Designing a nanobody against a phasin

Our target is a phasin protein from the Telluria group of bacteria. The site is mostly helical, with exposed aromatic side chains flanked by polar and acidic ones.

Target sequence: MANPNMDGYWLAFSQAYFAADQERDYFEGLAKSSILEEDKIRFFQAALQLKGLVSQMESANAAAIDRFNKTSLKGPSDDTLATAKTLATAFAAKIAVTAKTQTAVTLTTKFLSEWTKLGAD

Starting nanobody: DVQLVESGGGLVQAGGSLRLSCAASGFTSSNNIMYWGRQAPGKGREWVSGINWKGTPIAYASSVKGRFTISRDNAKNTLYLQMNNLKPEDTALYYCVKIVIRSDRGKGIIDPFEYWGQGTQVTVSS

Modelled complex:
């Protein structure tokens, strides 16, 4: 029997994924518009770090789908879906308001750590 | 407003191939995710495959991996599903979904919205 929770999972992942990529783009814009060279470097480095983390989010999503496919449900459980929704909503809200490069990288790294655990047990 | 129209379905014998298209119209942000789902008669919806805005496939359902290939042509605003080695179990209404984000960065708003197509029927005879 098909698992309808996959639709909800994709919506949750998409929310977090776009939020992280929009923050990467925001810092890239700040780097381009900054007058001081040290600010250009700081914002560019943050954008590069977020680019790598966004790529890791893609890999984590593929790994989660593979894990879901190996279960009898062929998708996330209700509890796993609820966790994904909570993580994505909280992350998106926090990262969308930060202009601090270290905070954005830390938030995304923590999100990724939690996302890699989805469906692992 | 976004509209999605699927095409390319039909009747095909087991072992055959079909290519589905999903034409998107309306303005959305360039950053979006699209996926194919399907619904067989009397069964729930099944997610099939998704793809990011850069055209990189993200994942496939285990039931179709190795047989189906998702792709997109952003210049034509069209999503594709190449289906090879079709089986009777693949018989379903196939639909595309586009996830876009409404955002307001300063207010912490990142709201996903789904747009759904009507679907195109694929029937695989044994």
């Amino acid at each position: 029997m098909a698992n309808p929770n996959m639709d909800g999972y994709w919506l949750a992942f998409s929310q977090a994924y776009f939020a992280a990529d929009q923050e990467r783009d925001y810092f890239e814009g700040l780097a381009k518009s900054s007058i001081l060279e040290e600010d250009k470097i700081r914002f560019f480095q943050a954008a590069l770090q977020l680019k790598g983390l966004v790529s890791q989010m893609e890999s984590a999503n593929a790994a989660a789908i593979d894990r879901f496919n190996k279960t009898s449900l062929k998708g996330p459980s209700d509890d796993t879906l609820a966790t994904a929704k909570t993580l994505a909503t909280a992350f998106a809200a926090k990262i969308a308001v930060t202009a601090k490069t270290q905070t954005a990288v830390t938030l995304t790294t923590k999100f990724l750590s939690e996302w890699t655990k989805l469906g692992a047990d | 407003d976004v509209q999605l129209v699927e095409s390319g379905g039909g009747l095909v014998q087991a072992g055959g191939s079909l290519r589905l298209s999903c034409a998107a119209s309306g303005f959305t942000s360039s950053n979006n995710i699209m996926y194919w789902g399907r619904q067989a008669p009397g069964k729930g919806r099944e997610w099939v495959s998704g793809i990011n805005w850069k055209g990189t496939p993200i994942a496939y359902a285990s039931s179709v991996k190795g047989r189906f290939t998702i792709s997109r042509d952003n210049a034509k605003n069209t999503l594709y599903l190449q289906m090879n080695n079709l089986k009777p179990e693949d018989t379903a209404l196939y639909y595309c979904v586009k996830i876009v984000i409404r955002s307001d960065r300063g207010k912490g708003i990142i709201d996903p919205f789904e747009y759904w197509g009507q679907g195109t029927q694929v029937t695989v005879s044994s």

Numbering runs sequentially along each chain rather than by an antibody scheme. At the outset, the binder's CDR1, CDR2 and framework cover the target's W10, Y17 and F18, while CDR3 reaches from the target's L11 to its T98. Every structure and outcome here comes from computation, with no experiment behind it. Each variant mutates the running best binder, initially the starting nanobody, and is compared with it.

The binder's G108, in CDR3, grazes the target's A93, A96 and V97. After G108→T, is the binder predicted to bind more or less avidly? Far less avidly. Threonine settles against the target's F18, and the binder's R105 loses its salt bridge to the target's E23 along with nearby packing. The loop may need glycine's small size or backbone freedom.

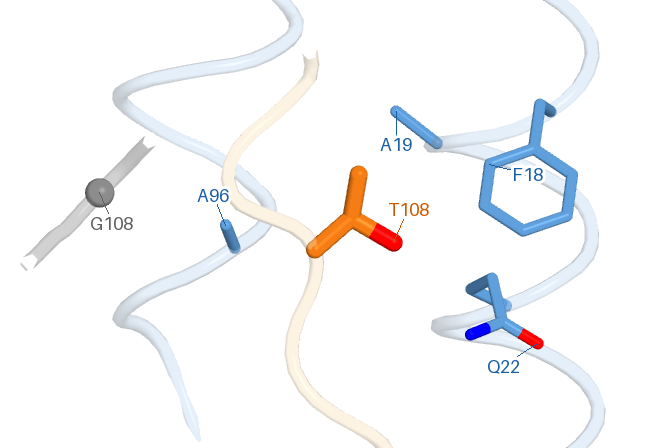
G108→T, with the old binder laid onto the new pose, the old side chain gray, the new one orange and the target's F18, A19, Q22 and A96 blue. These views use one predicted model apiece and draw its polar contacts as dashes; the text follows the consensus of the predictions, so the two can differ.

How would you categorise G108→P, at that same lightly touching glycine: affinity-enhancing, reducing or neutral? Strongly affinity-reducing, by prediction. Proline only brushes the target's A92 and A96, and the binder's I110 loses its backbone hydrogen bond to the target's Q15. A rigid ring probably cannot follow glycine's turn.

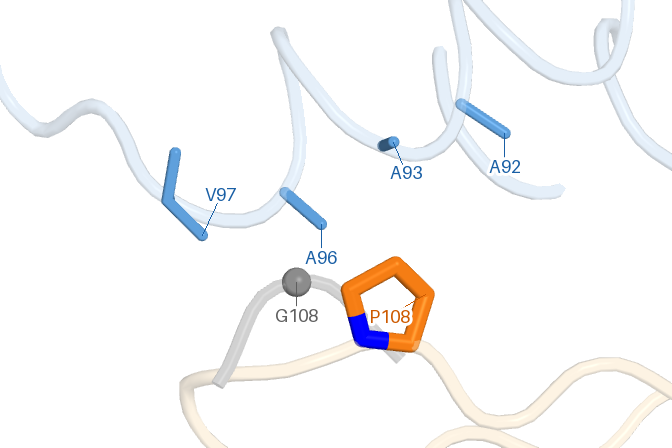
G108→P beside the target's A92, A93, A96 and V97.

In CDR3, S103 hydrogen-bonds to the target's Q22. With S103→N, would the binder hold on more firmly? No, less firmly, the prediction says. Asparagine rests against the target's F18 but gives up the hydrogen bond, apparently a poor trade.

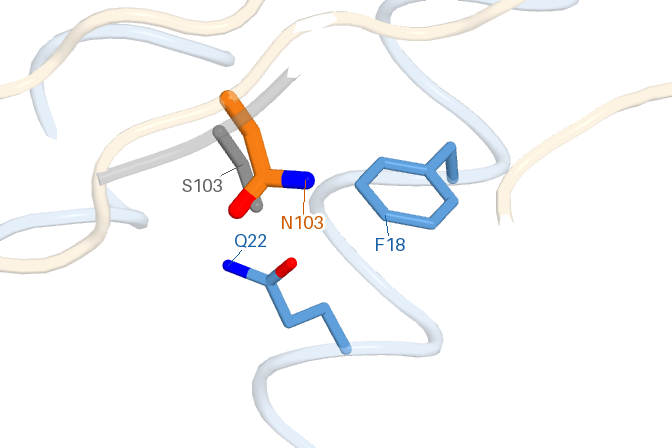
S103→N with the target's F18 and Q22.

CDR3's R105 forms a salt bridge with the target's E23, lies against its Y26 and A96, and hydrogen-bonds to its T98 backbone. Does R105→I make a better binder? No, it is predicted to make a worse one. Isoleucine finds no lasting contact, and the binder's S103 lets go of the target's Q22. This patch seems to reward arginine's reach and charge.

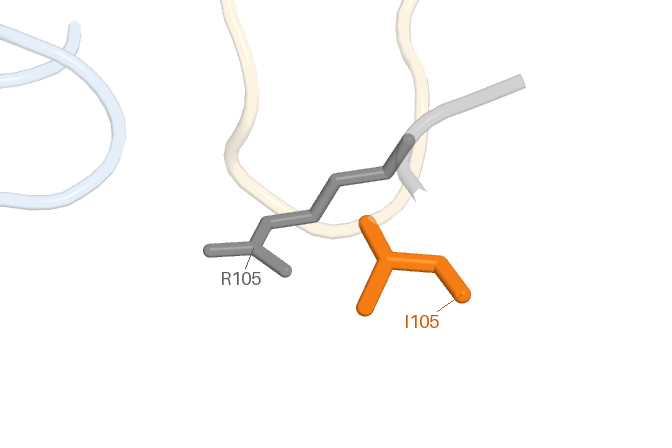
R105→I, with the old binder laid onto the new pose and no target residue near enough to draw.

Is S103→R, replacing the serine that bonds to the target's Q22, bad news for binding? Yes, the predicted news is bad. Arginine keeps that bond, but the binder's R105 loses its bond to the target's T98, and the binder's I110 comes off the target's A96. The long, charged newcomer may unsettle its neighbours.

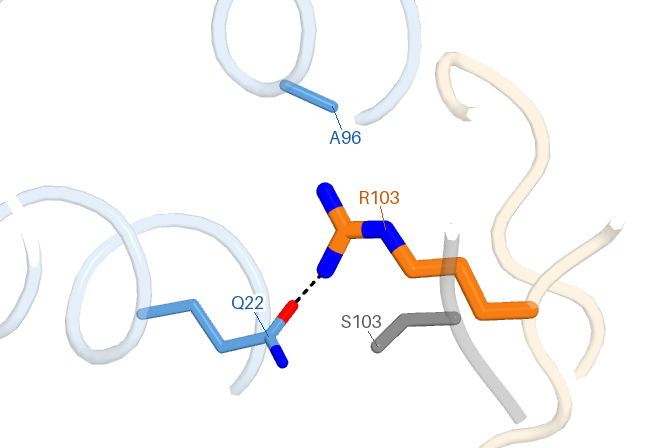
S103→R with the target's Q22 and A96.

G50 in CDR2 just reaches the target's W10, and I99 in CDR3 sits against the target's L11 and S14. After G50→S and I99→F together, is binding more or less avid? Far less avid, as computed. No reliable pose emerges, so there are no contacts to interpret. Both mutations add bulk, but we cannot assign the blame.

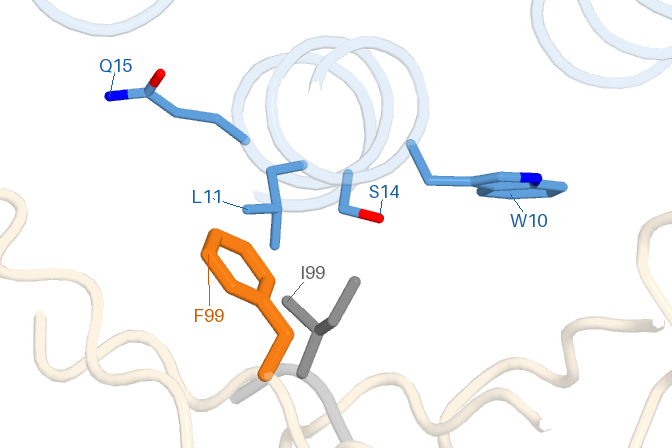
I99→F among the target's W10, L11, S14 and Q15.

CDR3's I101 leans on the target's F18. In which category does I101→F belong? It is predicted to be affinity-enhancing, and this variant becomes the running best. Phenylalanine keeps the target's F18 and adds its S14, suggesting that a broad ring covers this helical face more fully.

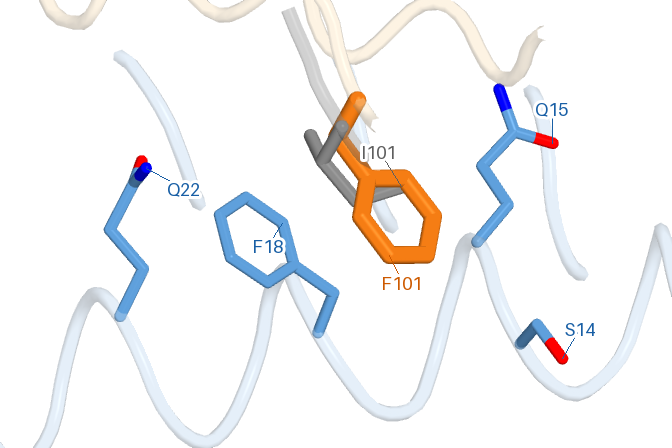
I101→F with the target's S14, Q15, F18 and Q22.

N32 in CDR1 has no consistent partner, and G106 in CDR3 skims the target's V97. Would N32→D with G106→E give a firmer hold? No, the modelled hold is about as firm as before, and the pair is not kept. Neither acid engages the target steadily, which probably explains the indifference.

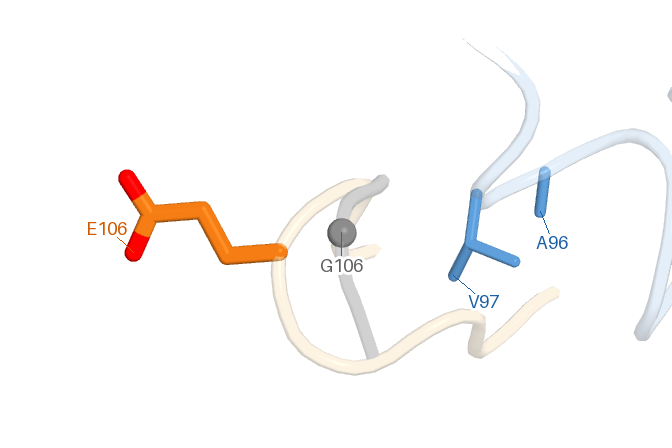
G106→E near the target's A96 and V97.

The binder's F101 now covers the target's S14 and F18. Does F101→L improve the binder? No, it is predicted to be far worse. Leucine retains only F18, and the binder's hydrogen bonds to the target's Q15 and Q22 disappear. Like isoleucine, it is hydrophobic but seems to lack the shape that seats this loop.

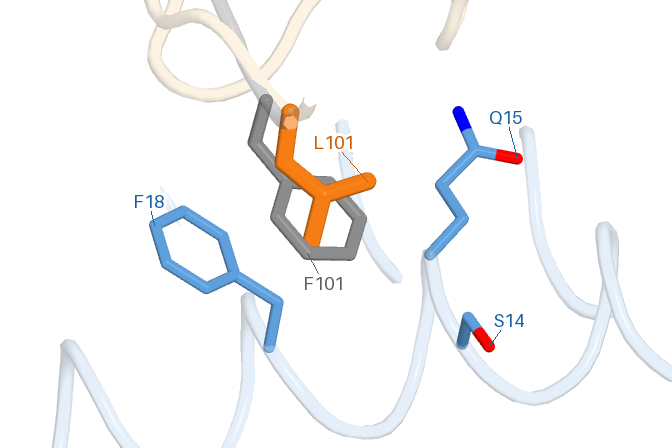
F101→L with the target's S14, Q15 and F18.

Recall that the binder's R105 engages the target's E23, Y26, A96 and T98, while its neighbour G106 skims the target's V97. Is R105→H with G106→S bad news? Yes, predicted binding weakens. Histidine touches the target's A96 and bonds to its backbone, while serine has no stable partner. The missing salt bridge is a likely cause, though the serine may contribute.

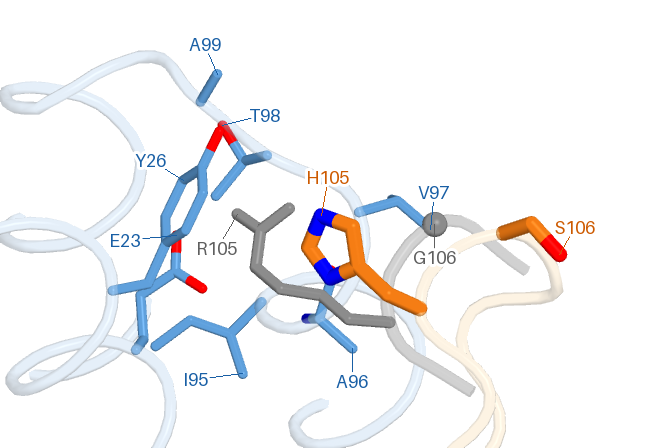
R105→H and G106→S with the target's E23, Y26 and I95 through A99.

CDR1's I33 touches the target's W10, S14 and Y17, and CDR3's S103 still bonds to the target's Q22. After I33→F and S103→Y, should we expect more or less avid binding? More avid, by prediction, and both mutations join the running best. The new phenylalanine lies on the target's S14 and Y17, and the tyrosine on its F18 and Q22. Aromatic packing may outweigh the lost hydrogen bonds to the target's Q22 and D7, but neither mutation can take the credit alone.

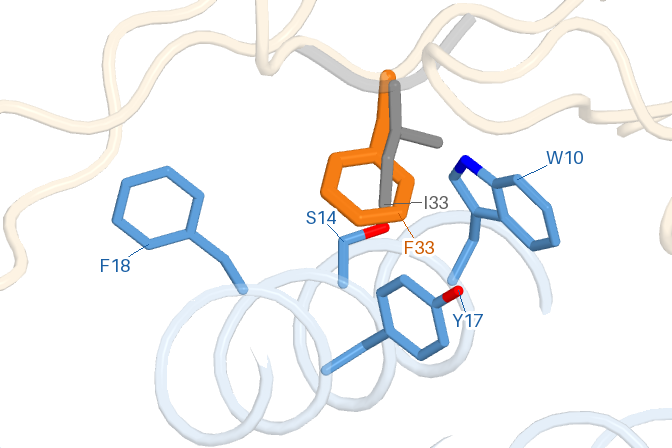
I33→F with the target's W10, S14, Y17 and F18.

I51 in CDR2 hardly meets the target's W10, while the binder's Y103 covers the target's F18 and Q22. How would you classify I51→W with Y103→N? Affinity-reducing, as modelled. Tryptophan still only grazes W10, and asparagine touches both of tyrosine's partners. Losing the ring may matter, but the contacts do not settle it.

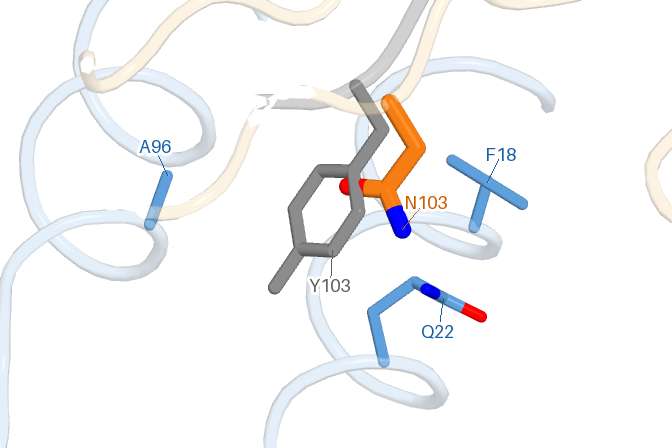
Y103→N with the target's F18, Q22 and A96.

The binder's I99 now rests on the target's L11. With I99→Y, would it hold more firmly? No, far less firmly, according to the prediction. Tyrosine keeps L11, reaches the target's W10 and bonds to its D7 backbone, yet the binder's framework residues Y60 and S62 lose their backbone bonds to the target's N69. Extra bulk here may disturb the fit elsewhere.

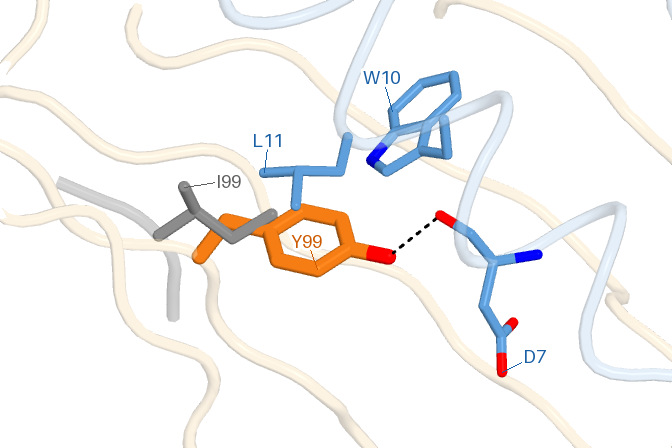
I99→Y with the target's D7, W10 and L11.

The binder's F33 touches the target's S14 and Y17, and the binder's F101 spans the target's S14, Q15 and F18. Do F33→Y and F101→M make a better binder? No, a far worse one is predicted. Both keep their partners, and tyrosine adds packing and a hydrogen bond to the target's F18, but the framework bonds to the target's N69 vanish. The local contacts do not explain so large a fall; burying a hydroxyl or losing a ring might.

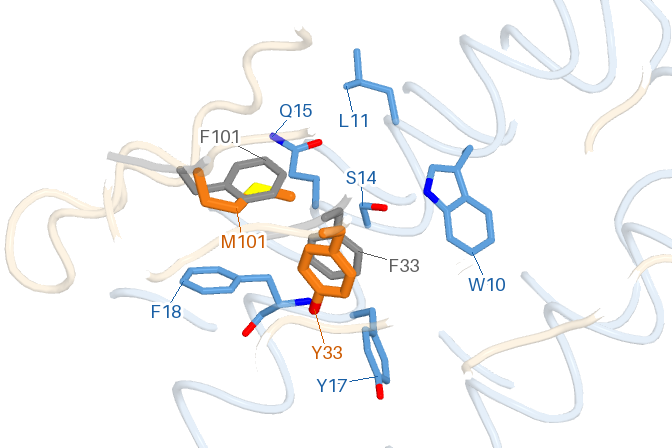
F33→Y and F101→M with the target's W10, L11, S14, Q15, Y17 and F18.

P57 in CDR2 makes no sustained contact with the target. Is P57→S bad news for binding? No, it is predicted to be good news, and this variant becomes the running best. Serine sits against the target's E58 and hydrogen-bonds to its N61, while the binder's T56 gains a bond to that same E58. A small polar residue plausibly lets the loop settle onto this polar patch.

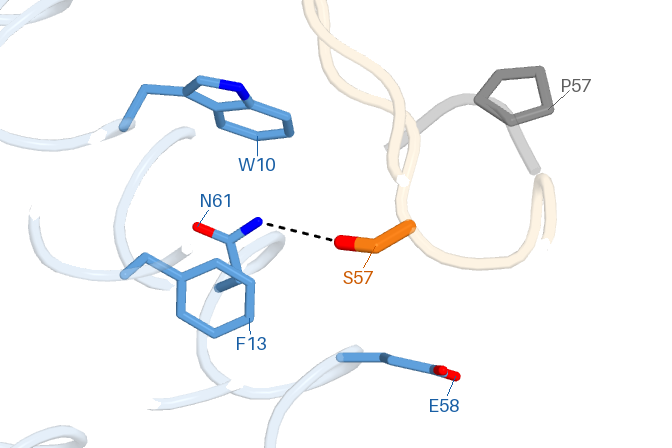
P57→S, with the old binder laid onto the new pose, beside the target's W10, F13, E58 and N61.

That serine now engages the target's E58 and N61. After S57→R, does the binder bind more or less avidly? Far less avidly, the computation suggests. Arginine touches the target's E58 without forming a salt bridge, and both newly gained hydrogen bonds go. Despite its complementary charge, it is probably too long for the spot.

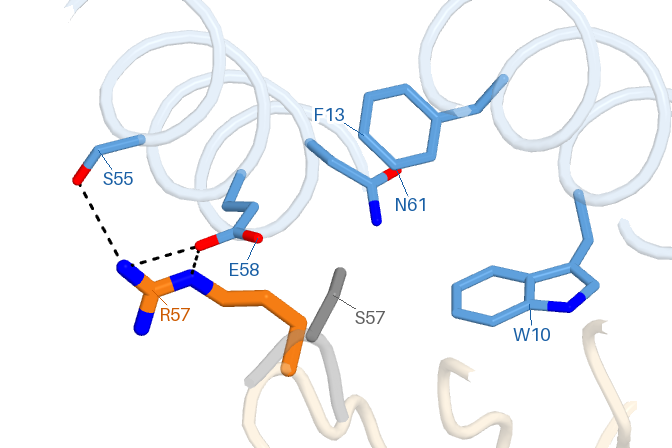
S57→R with the target's W10, F13, S55, E58 and N61.

The binder's G50 brushes the target's W10, and the binder's R105 holds the target's E23, Y26, A96 and T98. Where would you place G50→L with R105→V? It is predicted to be strongly affinity-reducing, and no trustworthy pose emerges. Losing arginine has hurt before, and both variants that enlarge position 50 lack a reliable pose. That hints at crowding near the target's W10, although neither isolates the effect.

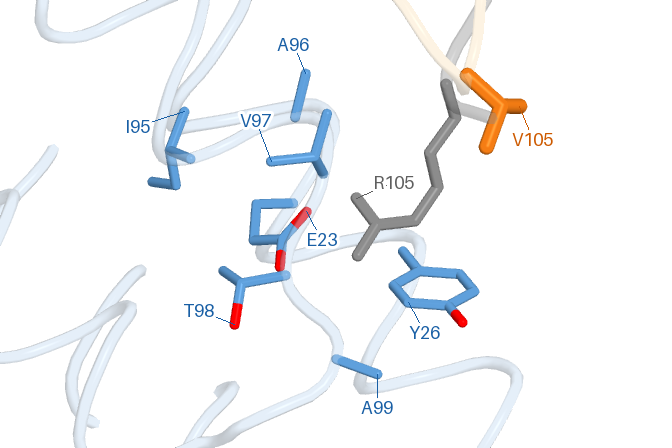
R105→V with the target's E23, Y26 and I95 through A99.

The binder's G108 still lightly touches the target's A93, A96 and V97. Would G108→L tighten the hold? No, the predicted hold is far looser. The pose shifts, leucine lands on the target's W10, and the binder's K65 loses its salt bridge to the target's D66. As with threonine and proline, the loop's fit appears to depend on glycine.

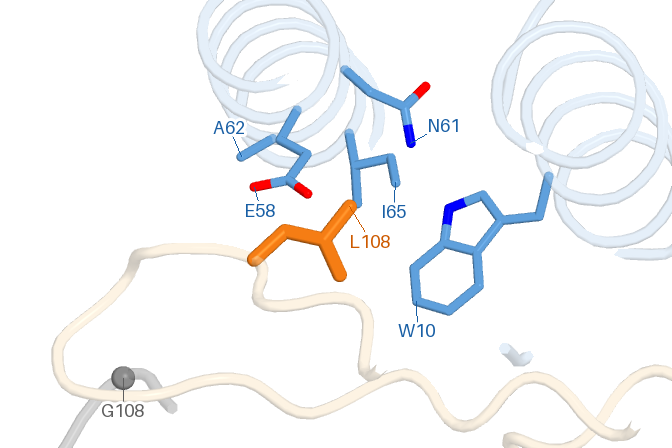
G108→L, with the old binder laid onto the new pose, near the target's W10, E58, N61, A62 and I65.

The best design overall carries I33→F, P57→S, I101→F and S103→Y. It is predicted to bind far better than the starting nanobody, and its interface is modelled with confidence.

Final sequence: DVQLVESGGGLVQAGGSLRLSCAASGFTSSNNFMYWGRQAPGKGREWVSGINWKGTSIAYASSVKGRFTISRDNAKNTLYLQMNNLKPEDTALYYCVKIVFRYDRGKGIIDPFEYWGQGTQVTVSS

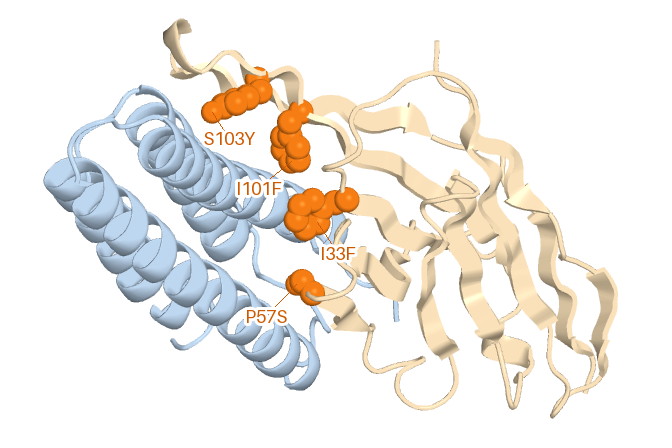
The whole final complex, with the target pale blue, the binder pale orange and the side chains that differ from the start as orange spheres.

So what does this target want? The predictions favor aromatic rings at binder positions 33, 101 and 103, spread over the target's S14, Y17, F18 and Q22. The case is clearest for the binder's F101, since F33 and Y103 arrive together. They also favor arginine at binder position 105, reaching the target's E23, and a small hydrogen-bonding residue at 57, facing the target's E58 and N61. The binder's Y35, W47, W53, I110 and P112 supply further packing, though no variant tests them.

The same predictions argue for keeping the binder's G108 and I99 and, less certainly, its G50. They disfavor aromatic bulk at binder position 99, aliphatic side chains at 101, asparagine or arginine at 103, and arginine at 57. A new contact seems to pay only when the rest of the interface can accommodate it.